A binding site made mostly of nonpolar side chains poses a problem of fit. Burying it away from water is favorable, but a partner must cover it without gaps or clashes, and without stranding the polar and charged groups scattered across it. Here the site spans a helix, several strands and their loops on a Gp5/type VI secretion system Vgr protein with an OB-fold domain, from Enterobacterales.

Target sequence: MNTLANIQEIARALRNMIRTGLVVETDLNAGRCRVQTGGMCTDWLQWLTHRAGRSRTWWAPSVGEQVLILAVGGELDTAFVLPGIYSGDNPAPSASADALHIRFPDGAVIEC

The starting binder is a helical miniprotein of 80 residues: PSFLDALLKQLKEDPNTSPQVISIAESIIAEYEKEEDLDLMSAKEVVKVIGKIILEMIKRGASISDIWNFAMNLLKLVDN

This is the structural model for those sequences.
């Protein structure tokens, strides 16, 4: 078992590896975005998607979207972006426990 | 038990953890155990192993929910 000091050191390192941030810029042709976190801004990062094989999905994060950043290599320039976390500016669009709900920027909704 | 042993136990106890996540974590931890005493690993080395597990999950196409579940179990473990 690691000591208490070692556990606190692990926790600190994990919090640096797993961060929240806000999307500030997108490059739709490259499929990348830049994220502001902790007073700094990342280089161009890939975002994770639901499917990324022969069958694949495209649903780009928006500027202003709150996201999670996984800096698994210890540097922000190799991090991955996990969209998205609701925020005050982009709150949950539904309170339904039973429906799939998709809201688009123009106000259109798909619900089932 | 080491931090990595505790993590594996935490993942197995969470019914939301997929078998793929457990398999990846077990394989990578076992690989490091061949050459390292898990109880003597530094915090930096532990975090490298955790990062390697996450990278392998991404490489094998783990769902966003699987990665989120793994991260949440990590945070539960360090908050206690």
């Amino acid at each position: 078992m690691n000591t208490l000091a070692n556990i606190q050191e692990i926790a600190r390192a994990l919090r640096n590896m797993i961060r929240t941030g806000l999307v500030v810029e997108t490059d739709l042709n490259a499929g990348r975005c830049r994220v502001q976190t902790g007073g700094m801004c990342t280089d161009w990062l890939q975002w994770l998607t639901h499917r990324a094989g022969r069958s694949r999905t495209w649903w780009a994060p928006s500027v202003g979207e709150q996201v999670l950043i996984l800096a698994v290599g210890g540097e922000l320039d190799t991090a991955f972006v996990l969209p998205g976390i609701y925020s005050g500016d982009n709150p949950a669009p539904s309170a339904s426990a039973d429906a799939l709900h998709i809201r688009f920027p123009d106000g259109a909704v798909i619900e089932c | 038990p080491s931090f990595l042993d505790a993590l594996l136990k935490q993942l197995k106890e969470d019914p939301n953890t997929s078998p793929q996540v457990i398999s990846i974590a077990e394989s990578i931890i076992a690989e490091y155990e061949k050459e390292e005493d898990l109880d003597l690993m530094s915090a930096k080395e532990v975090v490298k192993v955790i990062g390697k597990i996450i990278l392998e999950m991404i490489k094998r196409g783990a769902s966003i929910s699987d990665i989120w579940n793994f991260a949440m179990n990590l945070l539960k473990l360090v908050d206690n």

All structures and binding outcomes here come from computation, with nothing measured. Edits are always to the binder, and each design is compared with the template, the best design so far. At the start, the binder's helix 3 lies against the target's helix and strands, while helices 1 and 4 add further contacts.

## Design 1: positions 41, 43 and 51

Should the binder carry methionine 41 to threonine, alanine 43 to tyrosine and glycine 51 to leucine, its predicted affinity will fall. In the template, Ala43 sits against the target's Glu9 and Ile10, Gly51 grazes its Met17 and Val72, and loop residue Met41 makes only glancing contact. The variant cannot be placed reliably on the target. Large side chains at two small helix 3 positions may push the surfaces apart.

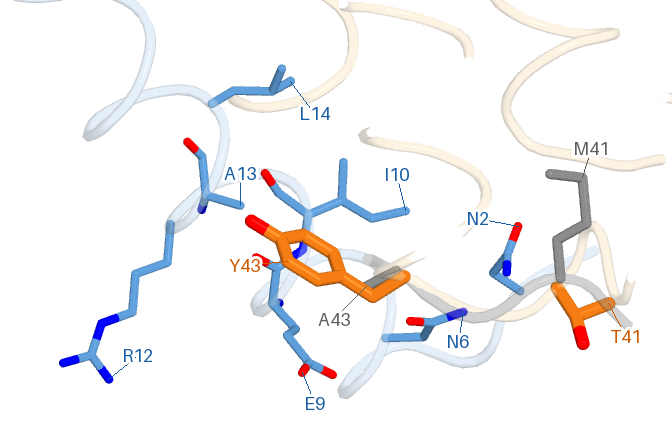
Tyr43 and Thr41 laid onto the template's pose near target Asn6, Glu9 and Ile10, with old side chains gray, new ones orange and target residues blue. These views use one predicted model apiece and draw its polar contacts as dashes; the description keeps to bonds found in a majority of the models.

## Design 2: positions 3, 55 and 58

The variant assessed here has phenylalanine 3 to methionine, leucine 55 to methionine and isoleucine 58 to arginine, and its modelled binding is weaker than the template's. The original residues cover the target's Ile10, Val72 and Phe80, respectively. No dependable complex emerges, but a charge beside nonpolar Phe80 is a plausible liability.

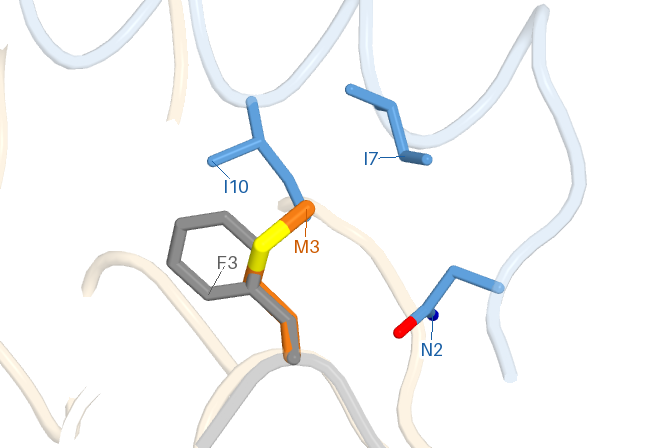
Phenylalanine 3 to methionine, laid onto the template's pose beside target Asn2, Ile7 and Ile10.

## Design 3: positions 39 and 78

Binding is evaluated for aspartate 39 to serine and valine 78 to isoleucine, which together help in the prediction. On helix 4, Val78 touches the target's Ala11, whereas the longer Ile78 also reaches its Leu14 and Arg15, probably burying more nonpolar surface. The binder's Phe3 gains target Leu14 too, while loop residue Ser39 only brushes the start of the target chain. This design becomes the template.

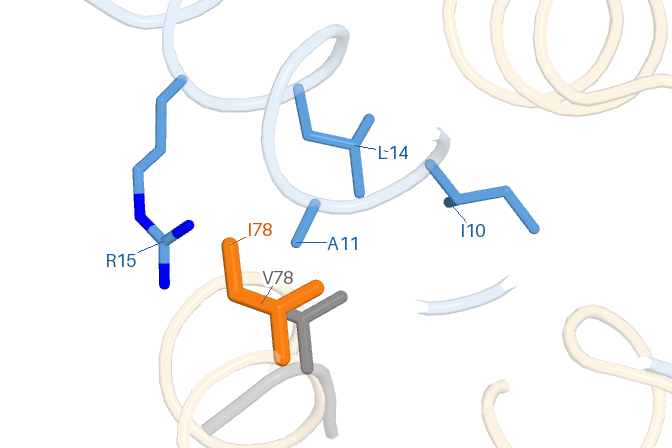
Valine 78 to isoleucine, with target Ala11, Leu14 and Arg15.

## Design 4: positions 3, 42 and 54

With phenylalanine 3 to tryptophan, serine 42 to glutamate and isoleucine 54 to methionine, predicted binding weakens sharply. The template's Phe3 rests on the target's Ile10 and Leu14, Ile54 rests on its Val72, and Ser42 skims its Asn6. Tryptophan may be too bulky here, though the variant's placement is too uncertain to tell.

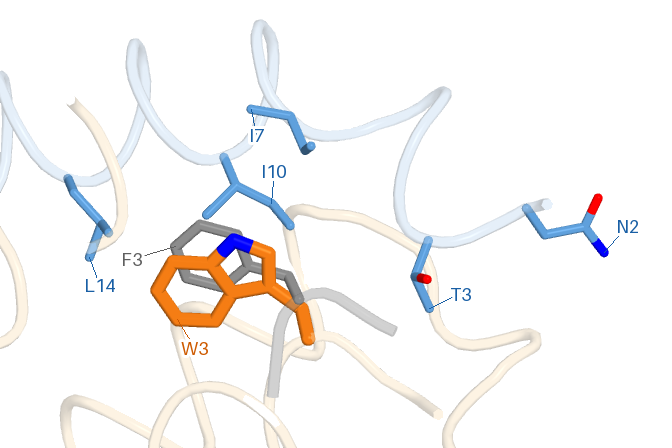
Phenylalanine 3 to tryptophan, with target Asn2, Ile10 and Leu14.

## Design 5: positions 39, 42 and 55

Should the binder carry serine 39 to threonine, serine 42 to histidine and leucine 55 to aspartate, its computed affinity will fall steeply. The loop serines contribute little contact, but Leu55 lies on the target's Val72 and Phe80. No trustworthy pose remains. Aspartate is the likeliest culprit, since a carboxylate gives up water there with no polar partner in return.

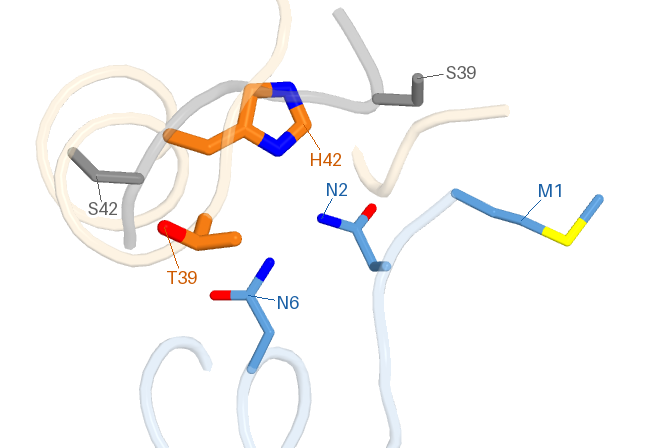
Thr39 and His42 laid onto the template's pose near target Met1, Asn2 and Asn6.

## Design 6: positions 39, 43 and 50

Next comes the variant with serine 39 to leucine, alanine 43 to lysine and isoleucine 50 to threonine, whose predicted binding is far weaker than the template's. Lysine might seem a good partner for the target's Glu9, but no convincing complex forms. It may crowd the snug site of Ala43, while threonine brings a hydroxyl to where Ile50 meets the target's Leu14.

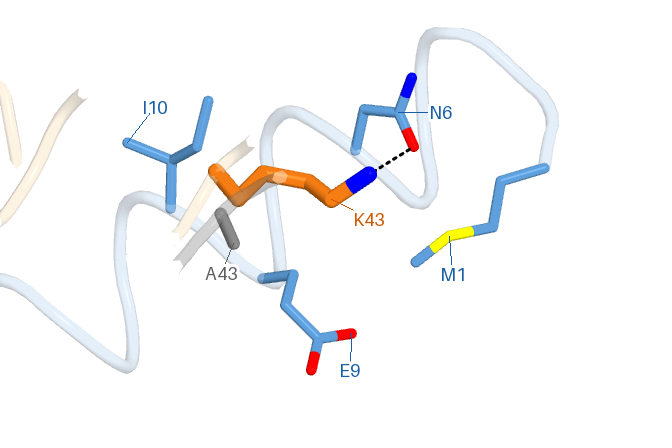
Alanine 43 to lysine, with target Asn6, Glu9 and Ile10.

## Design 7: positions 42 and 79

Binding is evaluated for serine 42 to glutamate and aspartate 79 to threonine, which hurt it in the model and leave the pose uncertain. The template's Asp79, on helix 4, forms a salt bridge with the target's Arg15 that neutral threonine cannot replace. That may explain the loss, but Glu42 also appears in design 4 and remains a suspect.

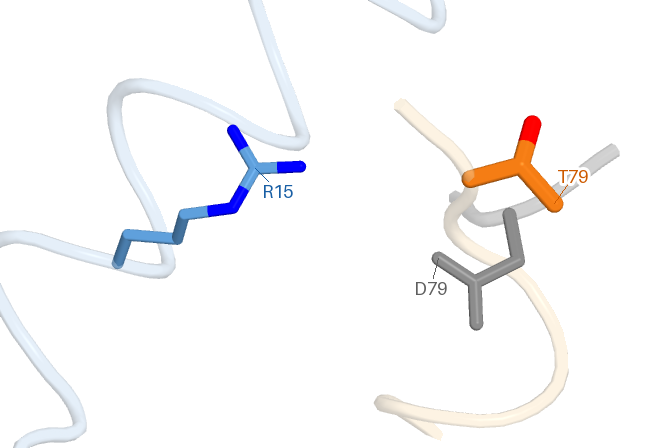
Aspartate 79 to threonine, with target Arg15.

## Design 8: positions 39 and 60

With serine 39 to aspartate and arginine 60 to lysine, predicted binding holds about steady. Asp39 loses serine's faint contact with the target, and neither residue at position 60 engages it consistently. Since undoing the serine edit appears to cost little, Ile78 probably supplies the gain in design 3. The template stays.

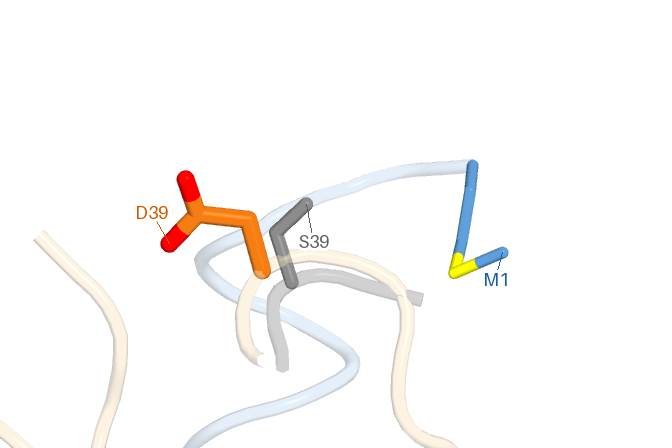
Serine 39 to aspartate, with target Met1.

## Design 9: positions 50, 68 and 74

Should the binder carry isoleucine 50 to valine, tryptophan 68 to arginine and leucine 74 to valine, its predicted affinity will rise greatly. On helix 4, Trp68 lies against the target's Leu68, Leu82 and Ile85. Arg68 keeps the Leu82 contact and hydrogen bonds to the backbone of target Pro83 and Gly84. Arginine suits such a boundary, with a stem for nonpolar surface and a tip for exposed carbonyls.

Val50 retains the target's Leu14 and adds its Met17, while Val74 settles on target Leu14 and Ile18, which Leu74 only grazes. Smaller side chains may let the helices sit closer, though no edit can be credited alone. All three pass into the new template.

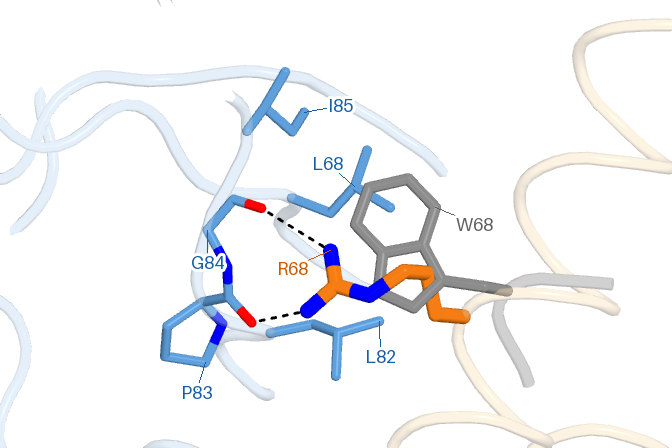
Tryptophan 68 to arginine, with target Leu68, Leu82, Pro83, Gly84 and Ile85.

## Design 10: positions 38, 50 and 75

This variant combines leucine 38 to phenylalanine, valine 50 to alanine and leucine 75 to lysine, and its computed binding is much weaker than the template's. Leu38 is peripheral, but Val50 covers the target's Leu14 and Met17, and Leu75 covers its Ile18. Alanine could leave a cavity and lysine could cover Ile18 poorly, although no reliable pose is available to check either idea.

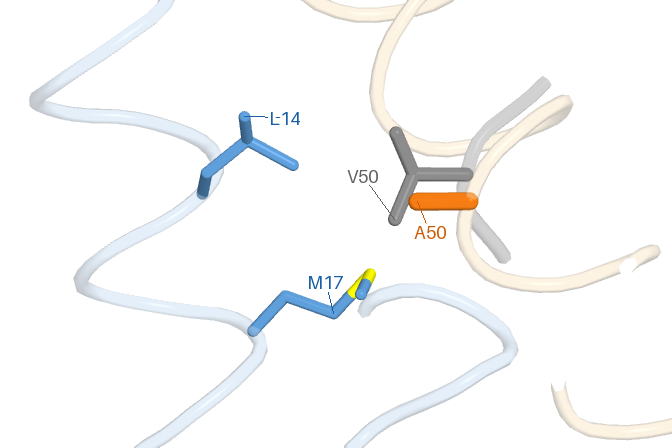
Valine 50 to alanine, with target Leu14 and Met17.

## Design 11: positions 38, 46 and 47

Binding is evaluated for leucine 38 to isoleucine, valine 46 to leucine and valine 47 to alanine, which hurt it badly in the prediction. Leu46 still meets the target's Ile10, and Ala47 its Ala13 and Leu14, while Ile38 loses a marginal contact. Over on helix 4, however, Ala71 parts from target Ile18, and Ile78 from target Arg15. Reshaping helix 3 may shift how the whole binder sits.

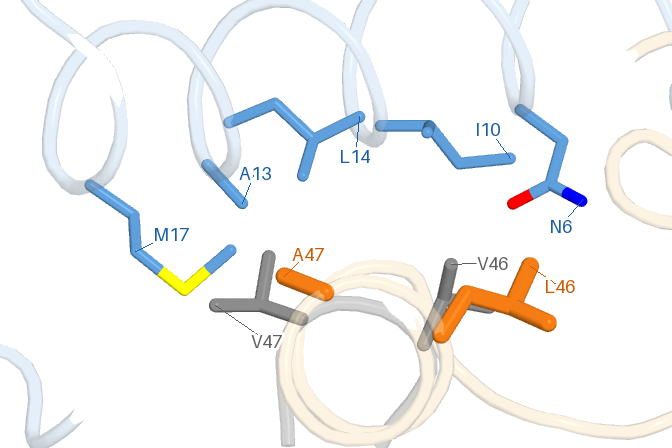
Valine 46 to leucine and valine 47 to alanine, with target Ile10, Ala13 and Leu14.

## Design 12: positions 1, 50 and 51

With proline 1 to glutamate, valine 50 to isoleucine and glycine 51 to isoleucine, modelled binding weakens greatly and the pose becomes unreliable. Pro1 hardly engages the target, and earlier templates accommodate Ile50. Suspicion therefore falls on position 51, where, as in design 1, a large side chain may collide with the target's Met17 and Val72.

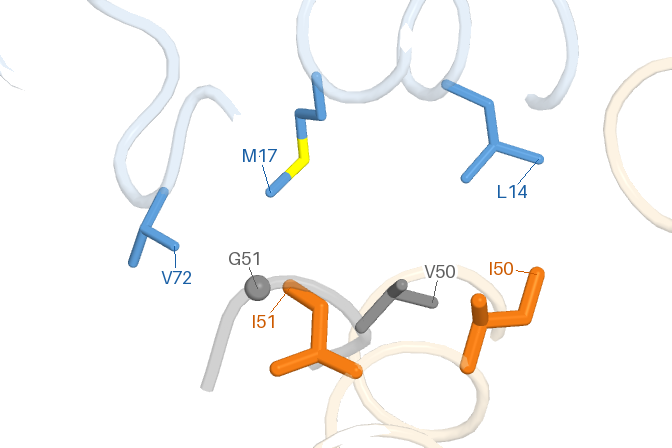
Valine 50 and glycine 51 each to isoleucine, with target Leu14, Met17 and Val72.

## Design 13: positions 39, 43 and 50

Should the binder carry serine 39 to asparagine, alanine 43 to phenylalanine and valine 50 to tryptophan, its expected affinity will plunge. In this template, Ser39 hydrogen bonds to the target's Met1 and Asn2, while Ala43 and Val50 fit against the target helix. The variant finds no credible pose, plausibly because two aromatic rings cannot occupy such small spaces.

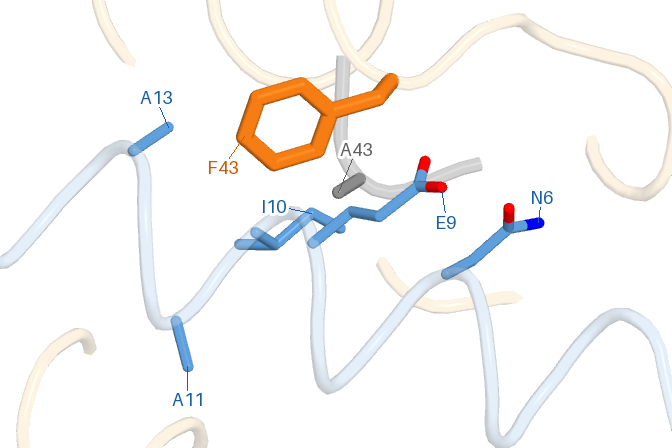
Alanine 43 to phenylalanine, with target Glu9, Ile10 and Ala13.

## Design 14: positions 42 and 51

Here the variant has serine 42 to threonine and glycine 51 to proline, and its predicted binding is far below the template's. Both original residues touch the target only lightly, and the new complex is uncertain, so contacts explain little. Proline lacks a backbone hydrogen bond donor and may distort helix 3.

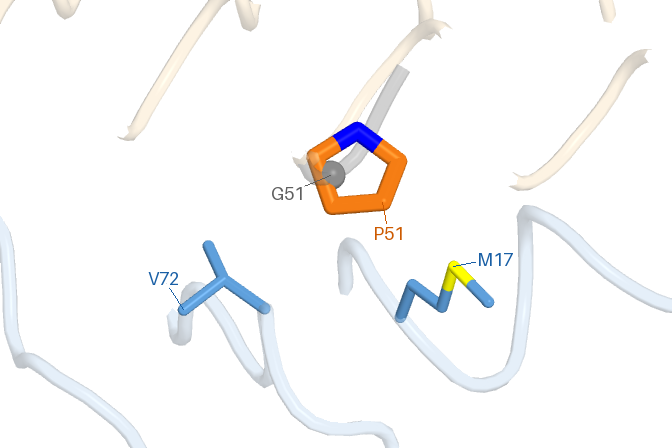
Glycine 51 to proline, with target Met17 and Val72.

## Design 15: positions 1, 47 and 55

Binding is evaluated for proline 1 to aspartate, valine 47 to alanine and leucine 55 to methionine, which neither help nor hurt appreciably in the model. Asp1 stays peripheral and Ala47 loosens its hold on the target's Ala13 and Leu14. Met55 preserves leucine's contacts with target Val72 and Phe80, and Ile54 gains target Ile18. Tolerance of Ala47 here points toward Leu46 as the trouble in design 11. The template is unchanged.

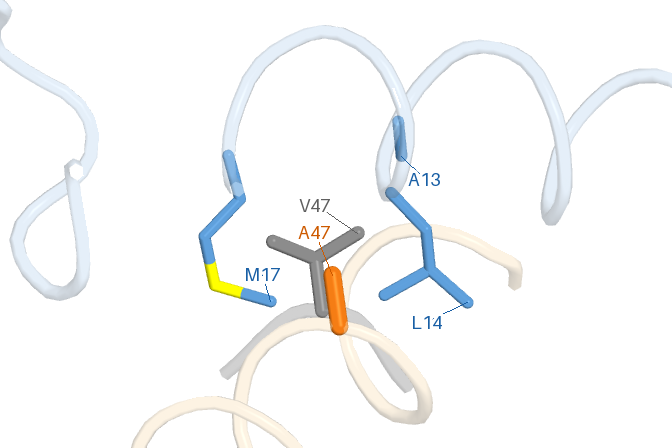
Valine 47 to alanine, with target Ala13, Leu14 and Met17.

## Design 16: positions 59, 64 and 75

With lysine 59 to arginine, isoleucine 64 to leucine and leucine 75 to arginine, predicted binding improves. Position 59 stays clear of the target. Leu64 keeps isoleucine's contacts with the target's Leu48, His50 and Leu82 and adds its Thr49, while the binder's Met72 gains target Leu68.

Like leucine, Arg75 covers the target's Ile18, but it also hydrogen bonds to that residue's backbone and lies along target Arg15. The neighboring positive charges should repel, a cost that the new contacts and the binder's Asp79 may offset. These three edits join the template together.

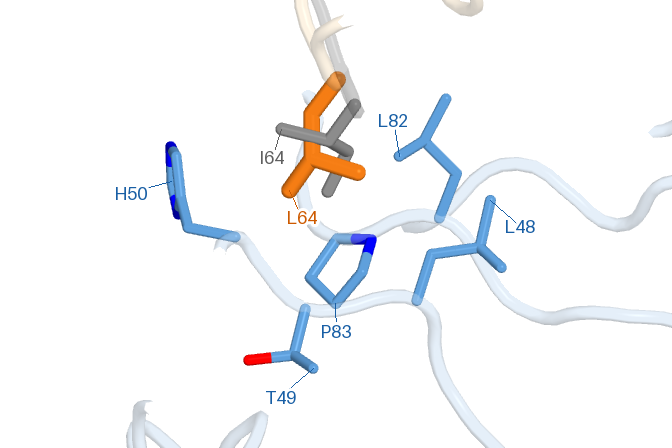
Isoleucine 64 to leucine, with target Leu48, Thr49, His50 and Leu82.

## Design 17: positions 3 and 39

Should the binder carry phenylalanine 3 to leucine and serine 39 to alanine, its predicted affinity will hold roughly steady. Leu3 keeps the target's Ile10 but loses its Leu14, while Leu55 gains target Phe80. Like serine, Ala39 hydrogen bonds to the start of the target chain through its backbone, so the hydroxyl seems dispensable. Neither edit is kept.

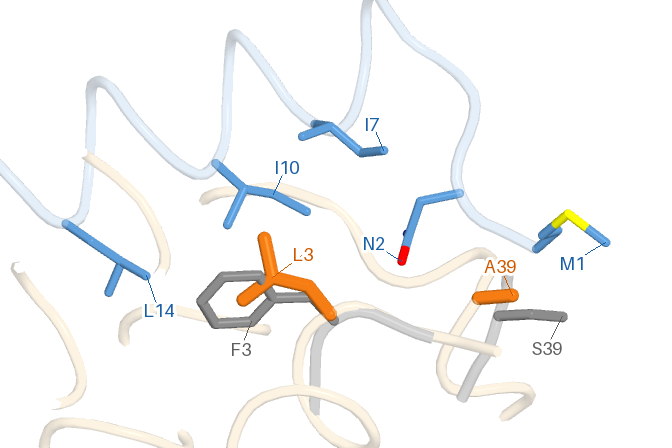
Phenylalanine 3 to leucine and serine 39 to alanine, with target Met1, Asn2, Ile10 and Leu14.

## What this target wants

The best overall is design 16, which has a confidently modelled interface and is predicted to bind far better than the starting binder.

Final sequence: PSFLDALLKQLKEDPNTSPQVISIAESIIAEYEKEEDLSLMSAKEVVKVVGKIILEMIRRGASLSDIRNFAMNVRKLIDN

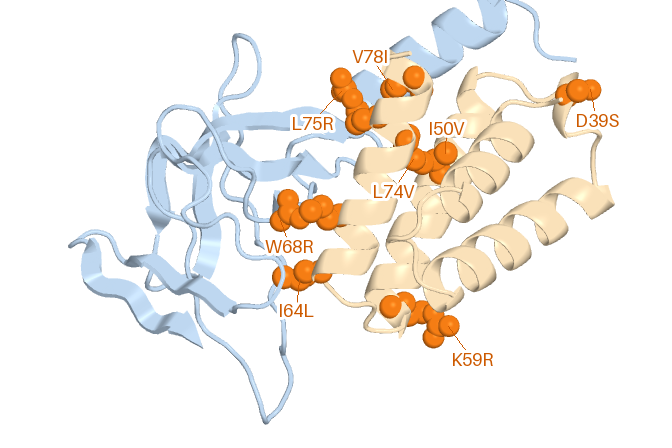
The final complex, with the target pale blue, the binder pale orange and side chains that differ from the start as orange spheres.

The predictions favor compact nonpolar side chains against the target's Ile10, Ala13, Leu14, Met17 and Ile18: alanine at binder position 43, valine at 46, 50 and 74, and valine or alanine at 47, with glycine left at 51. Larger hydrophobic residues suit binder positions 3 and 78 on that same helix, positions 54, 55 and 58 over target Val72 and Phe80, and positions 64 and 67 over target Leu48 and Leu82.

Charged residues are favored where they find polar partners, with binder Arg68 and Arg75 reaching the target's backbone and Asp79 pairing with its Arg15. Because edits come in groups, these preferences are inferences. The predictions argue against bulk at binder positions 43, 46 and 51, very large or very small residues at 50, proline within helix 3, and charge at 55 or 58.